Engineer: The target is a bacterial DUF1579 domain-containing protein.

Target sequence: METKAQREHIWLQQLLGDWTLTGECDMGPAQPASQTTGTEHVRGLGELWVVCEGQGEMPGNAGTGNMLMTLGYDTDKKKFVGSWAGSMMPGMFFYDGQLDAARKVLTLDTEGPSFTGDGTTAKYQDVITIKSKDERTLHSQTLQPDGGWKRFMTATYRRVK

Starting minibinder: MPELRSVTPEELRELIAREGARMWIAYTILVPAERNGVDPDDPDVRDARRSLRRALRRVRSQR

Modelled complex:
Amino acid sequence: METKAQREHIWLQQLLGDWTLTGECDMGPAQPASQTTGTEHVRGLGELWVVCEGQGEMPGNAGTGNMLMTLGYDTDKKKFVGSWAGSMMPGMFFYDGQLDAARKVLTLDTEGPSFTGDGTTAKYQDVITIKSKDERTLHSQTLQPDGGWKRFMTATYRRVK
Amino acid sequence: MPELRSVTPEELRELIAREGARMWIAYTILVPAERNGVDPDDPDVRDARRSLRRALRRVRSQR
Repeated sequence: METKAQREHIWLQQLLGDWTLTGECDMGPAQPASQTTGTEHVRGLGELWVVCEGQGEMPGNAGTGNMLMTLGYDTDKKKFVGSWAGSMMPGMFFYDGQLDAARKVLTLDTEGPSFTGDGTTAKYQDVITIKSKDERTLHSQTLQPDGGWKRFMTATYRRVK
Repeated sequence: MPELRSVTPEELRELIAREGARMWIAYTILVPAERNGVDPDDPDVRDARRSLRRALRRVRSQR
């Protein structure tokens, strides 16, 4: 059996390369948040997966974090799939994702413990938006009781060159 | 926020290692909220702050 790269796998290849990033914590329409900086190197694992190796400042002057995000597309499930792990904590996030009709926005759904610490599970999203071949953003958001999403982090990635 | 300002880098790493993603996300909410003067009554800020205080008490009471 032979599996060839589909449109969705090829879409992920836009992430390949070297990037600088500026992290901003977005609490709505308030004044600009504090900035952190970092880098990300994105390589292919064959033609079907991308592996994103990030490094950046952790909030609160806690030093440098290293992150690993892996993304692919499962042709049987018809979903983007992936994972995220960070050097600062044990545990891994698992993604199921969908691309919008304009093919600009990949929304990655995940679950984890609620940041409220009450022992419940909360739903989070990491959302990748392609702005151009040289610019993309990632924002993180959490599901609110009213069913809406509230953004709490944004990072802007600019291609090195 | 006095509890946020009192956390050392080493304590933060221990908090995140023990508490995992919930503390990572809480801290990602709290640091910019203090720095940029976000409404202290924002429900997520209040909940994240409570979470930090609880976890910090646990870490510090064991020493």

Analyst: All structures and binding outcomes here are predicted, not measured.

Engineer: What does I16F, in the binder's second helix, do?

Analyst: It is predicted to stabilize the complex greatly. The starting design has no reliable placement on the target, whereas this variant docks with F16 against target M88. A broad aromatic ring probably suits that methionine better than the shorter isoleucine does. This design becomes the parent, the base for further edits.

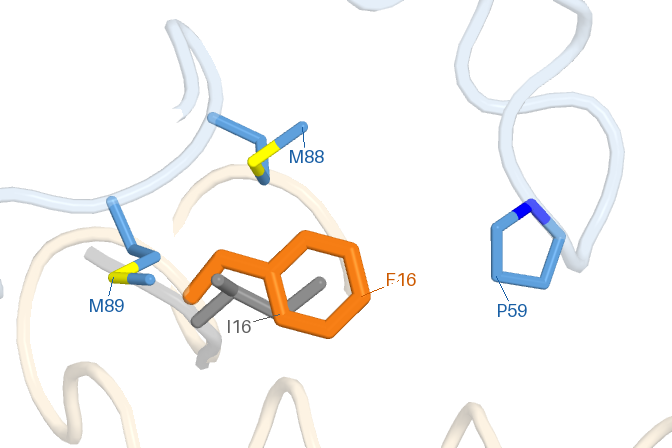
I16F near target P59, M88 and M89, with the old side chain gray, the new one orange and target residues blue. Throughout, dashed lines are the polar contacts of just the one model drawn; some don't hold up in repeat predictions, and the text doesn't count them.

Engineer: And R13I, in the same helix?

Analyst: That is predicted to be very harmful, so R13 stays. The arginine only grazes target A62, yet with isoleucine the binder has no dependable docking position. So light a contact does not explain the loss.

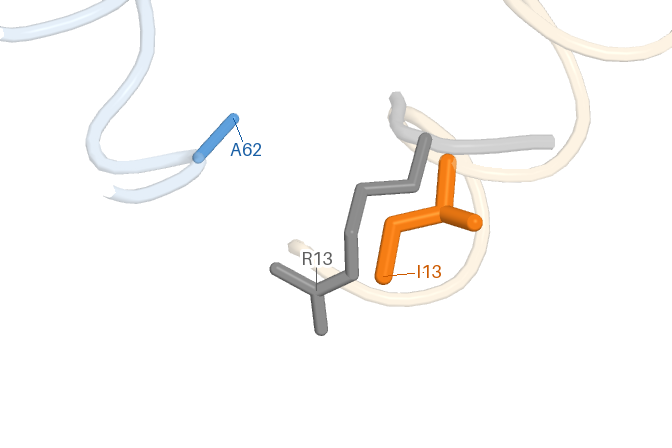
R13I laid onto the parent's pose, beside target A62.

Engineer: How does V31F fare in helix 3?

Analyst: It is predicted to destabilize the complex severely. V31 rests on target P59, while phenylalanine meets target M27 instead. The ring may be too bulky for the place beside the proline. The parent keeps valine.

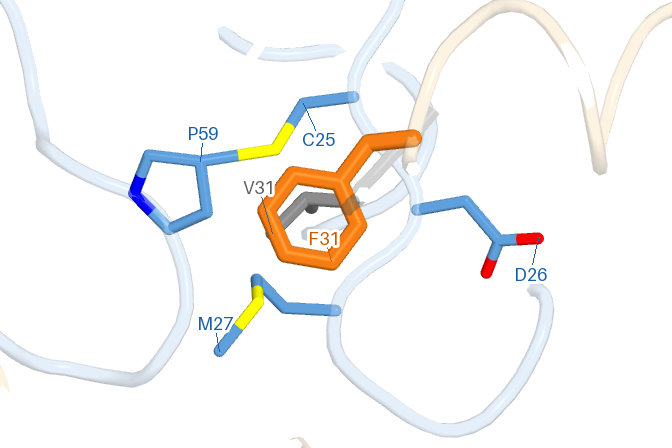
V31F with target C25, D26, M27 and P59.

Engineer: What about D44M in helix 4?

Analyst: This edit is predicted to be helpful and joins I16F in the parent. Aspartate lies against target F115 and K150, with a hydrogen bond to Q144 and a salt bridge to K150. Methionine gives up those polar bonds but keeps the packing, and binder F16 now also reaches target M58. A nonpolar neighbor for F115 seems worth more than the lost bonds.

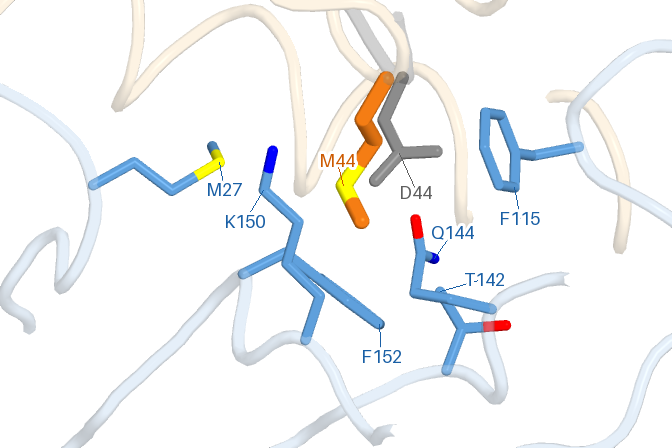
D44M among target F115, Q144, K150 and F152.

Engineer: Back in helix 2, what happens with F16D?

Analyst: The step is predicted to be very harmful. F16 packs against target M58 and M88, but aspartate finds no lasting partner, plausibly because a charge suits these methionines poorly. Elsewhere, binder D47 gains target F115 and binder N36 loses target C25. F16 stays.

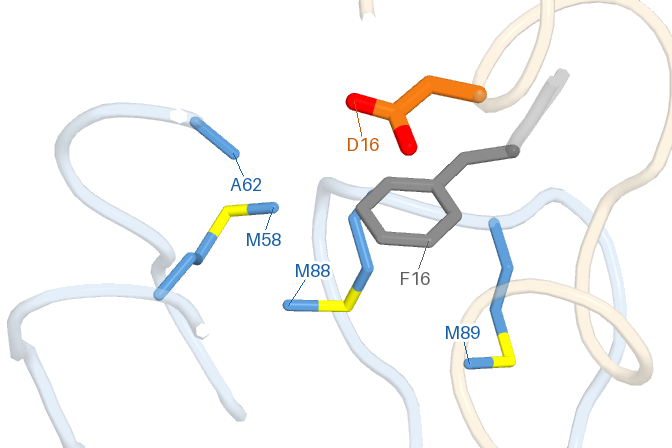
F16D with target M58, A62, M88 and M89.

Engineer: Does R35K in helix 3 change anything?

Analyst: It is predicted to be harmless, with no gain, so R35 remains. Arginine skims target Q35 and T36, and lysine skims just Q35, as befits a peripheral position. Binder F16 loses target M58 at no apparent cost.

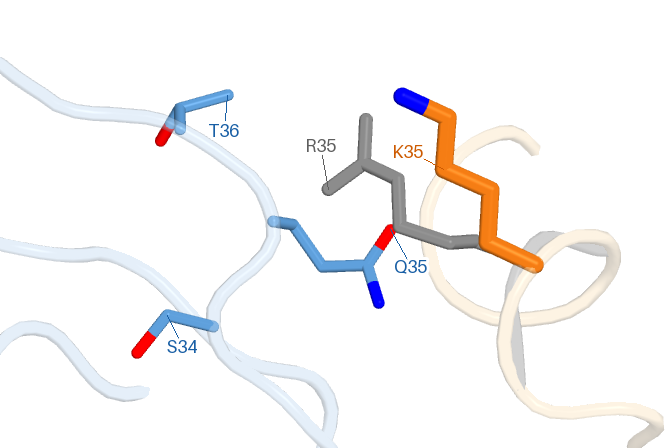
R35K beside target S34, Q35 and T36.

Engineer: And I29V, also in helix 3?

Analyst: That is predicted to destabilize the complex and is dropped. I29 spans target F115 and F152, whereas valine, a carbon smaller, reaches only F152. New contacts from binder P9 to target A62 and binder R35 to target S34 apparently do not compensate.

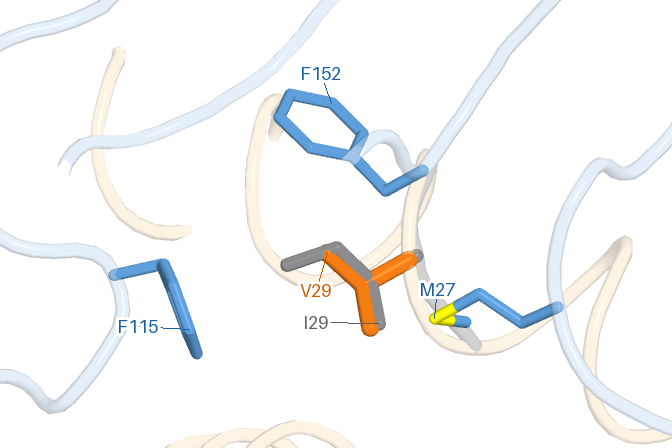
I29V with target M27, F115 and F152.

Engineer: What comes of V38I, in the loop after helix 3?

Analyst: The predicted effect is neutral. Either side chain leans on target M27, so the extra carbon seems to add nothing useful. The parent is unchanged.

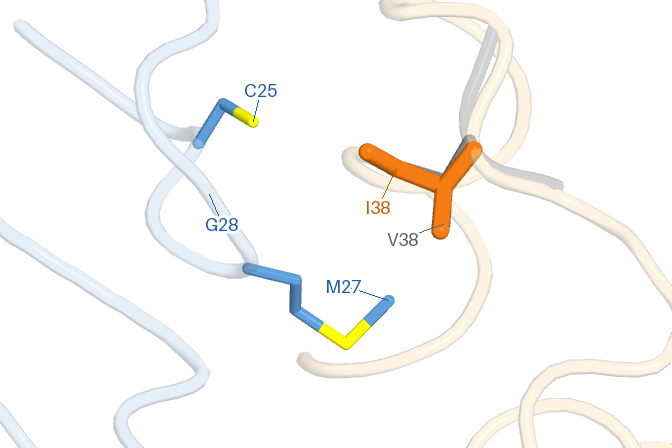
V38I near target C25, M27 and G28.

Engineer: How about D47Q in helix 4?

Analyst: It is predicted to be harmless, though no improvement, and is not kept. Aspartate and glutamine both sit against target T116, which suggests that this contact needs no negative charge.

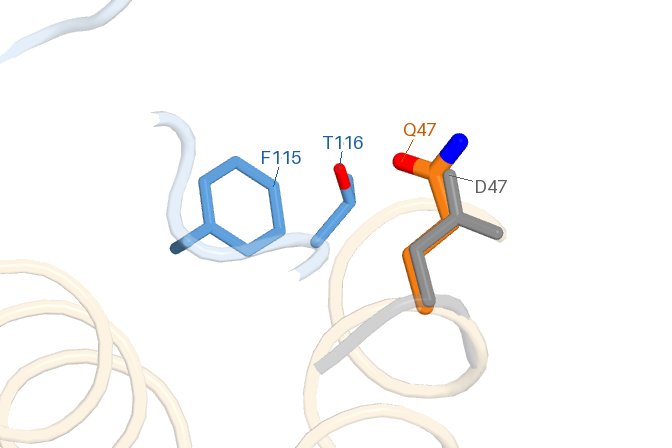
D47Q beside target F115 and T116.

Engineer: And next door, A48W?

Analyst: This one is predicted to destabilize the complex greatly. A48 sits against target F115, and with tryptophan the binder no longer settles into a credible pose. A space that fits a methyl group probably cannot take an indole. Alanine stays.

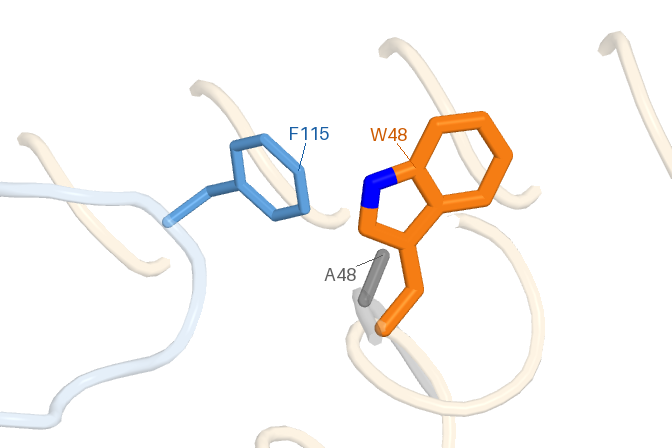
A48W with target F115.

Engineer: Returning to helix 3, what does I29S do?

Analyst: It is predicted to be very harmful. Like valine, serine keeps target F152 and loses F115, but it is smaller still and polar, which may explain the greater cost. Binder A26 picks up F115, while binder F16 and W24 lose target M58 and W84, respectively. The edit is dropped.

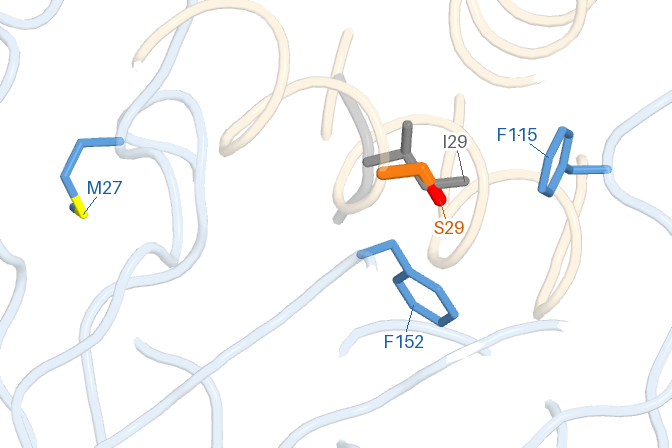
I29S near target M27, F115 and F152.

Engineer: And I29F at that position?

Analyst: Phenylalanine is predicted to be harmful, so I29 remains. The ring keeps target F115 and F152 and adds K150, and binder R22 gains target G117. However, binder F16, W24 and V31 lose target M58, W84 and P59, respectively. The added bulk may shift the binder away from those partners.

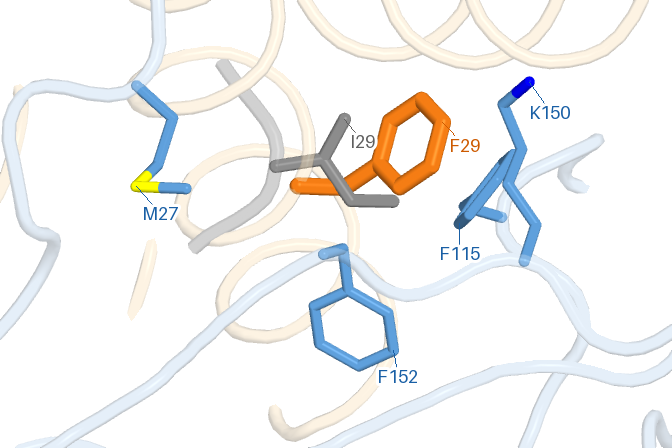
I29F among target M27, F115, K150 and F152.

Engineer: What about I25S, one helical turn earlier?

Analyst: It is predicted to destabilize the complex sharply. I25 nestles among the target aromatics F93, F115, Y124 and F152, and serine retains only F115 and Y124. A small hydroxyl side chain likely leaves this hydrophobic pocket underfilled. The parent keeps I25.

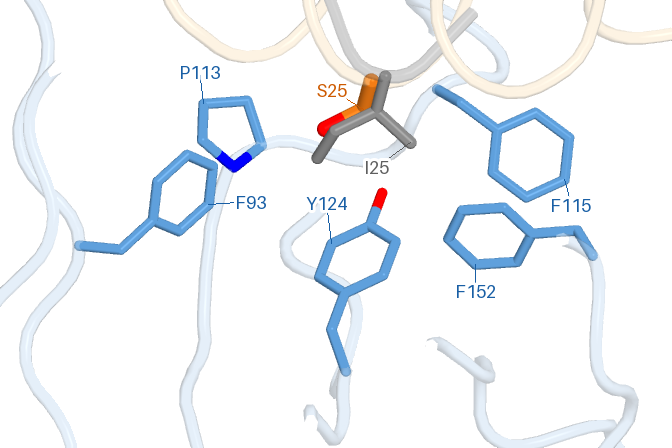
I25S among target F93, F115, Y124 and F152.

Engineer: How does P32Y, further along helix 3, turn out?

Analyst: The edit is predicted to be very helpful and enters the parent. Proline touches target C25, whereas tyrosine lies along target strand residues R151, F152 and M153. Covering that strand probably helps, and replacing proline may also steady the helix. The gain comes although binder F16, W24 and V38 lose target M58, W84 and M27, respectively.

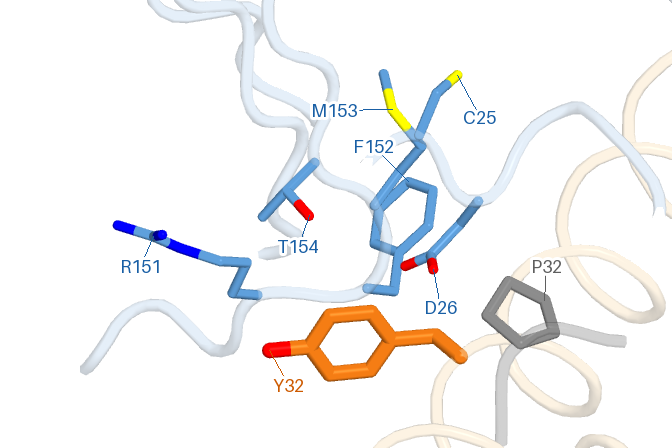
P32Y with target C25, R151, F152 and M153.

Engineer: And D42E, in the loop before helix 4?

Analyst: Predicted stability is about the same, so D42 stays. Both acids form a salt bridge with target K150. The longer glutamate also packs against that lysine, without evident benefit.

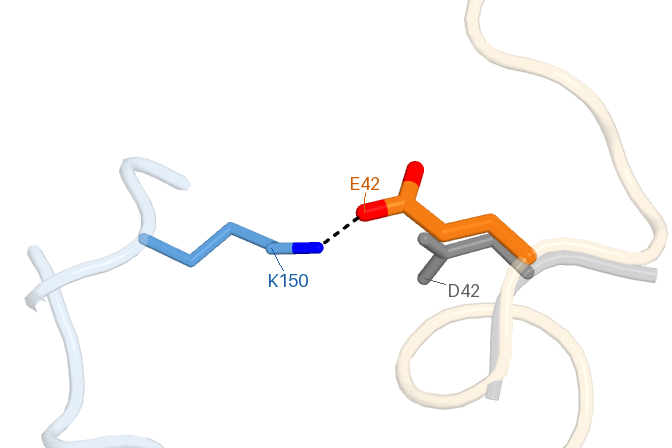
D42E beside target K150.

Engineer: What does M44H do in helix 4?

Analyst: It is predicted to be harmful. Histidine touches target F115 and K150 just as methionine does, and binder V31 gains target C25, so the contacts alone do not explain it. A preference for a flexible nonpolar chain would fit methionine beating both aspartate and histidine. M44 is retained.

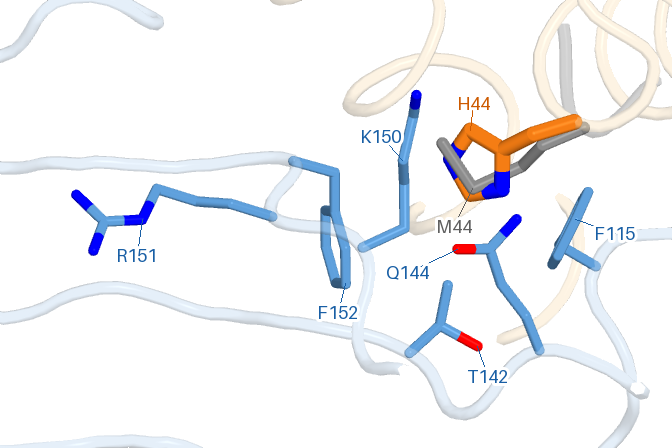
M44H among target F115, Q144, K150 and F152.

Engineer: How about A17W in helix 2?

Analyst: That step is predicted to be harmless but no help. Tryptophan, like alanine, only brushes target M88 and P90, so its bulk presumably stays outside the interface. The parent keeps alanine.

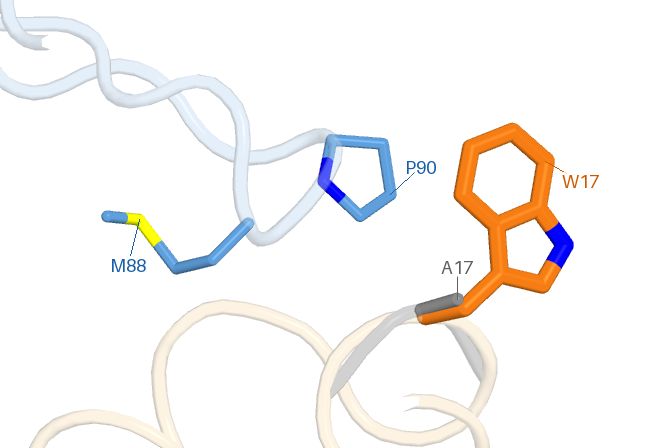
A17W near target M88 and P90.

Engineer: And G20D, in the loop before helix 3?

Analyst: It is predicted to be neutral and is not carried forward. Glycine hardly reaches target M89 and P90, while aspartate rests on P90 and hydrogen-bonds to the backbone of target G91. Binder W24 gains target M58 and binder Y27 gains target G60, but binder V31 loses target P59. These changes may offset one another.

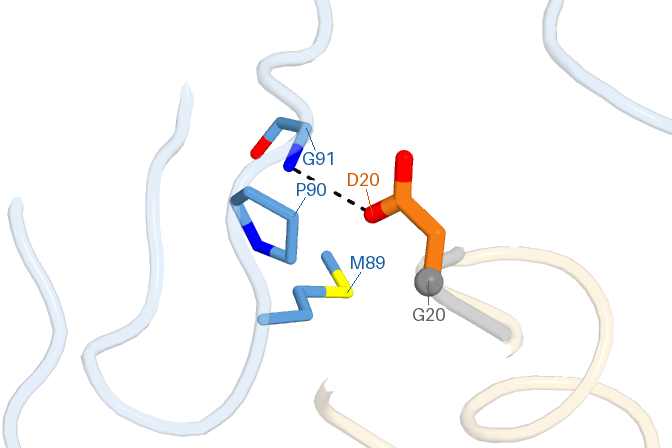
G20D beside target M89, P90 and G91.

Engineer: Which design ranks best overall?

Analyst: I16F/P32Y/D44M, which has a confidently modelled interface and is predicted to form a far more stable complex than the starting design.

Its sequence: MPELRSVTPEELRELFAREGARMWIAYTILVYAERNGVDPDDPMVRDARRSLRRALRRVRSQR

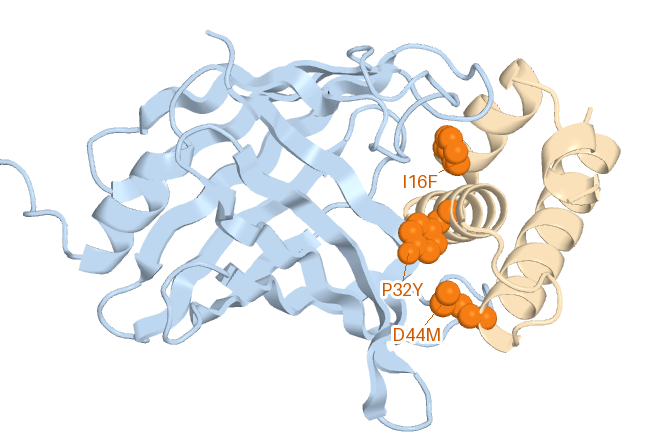
The whole final complex, with the target pale blue, the binder pale orange and the side chains changed by I16F/P32Y/D44M as orange spheres.

Engineer: What does this target want from a binder?

Analyst: The predictions favor well-fitted hydrophobic side chains around target F115 and F152. On the binder, that means isoleucine at 25 and 29, a small residue at 48, methionine at 44 and tyrosine at 32, along the target's R151 to M153 strand. Against the target's loops, they favor an aromatic at binder 16 for M88 and a compact valine at binder 31 for P59. Binder R13 is worth keeping, though the reason is unclear, and either acid at binder 42 pairs with target K150.

Binder positions 17, 20, 35, 38 and 47 tolerate the edits tried without improving. The predictions argue against aspartate at 16, serine at 25 or 29, polar residues at 44, large rings at 31 or 48, and either shrinking or enlarging I29.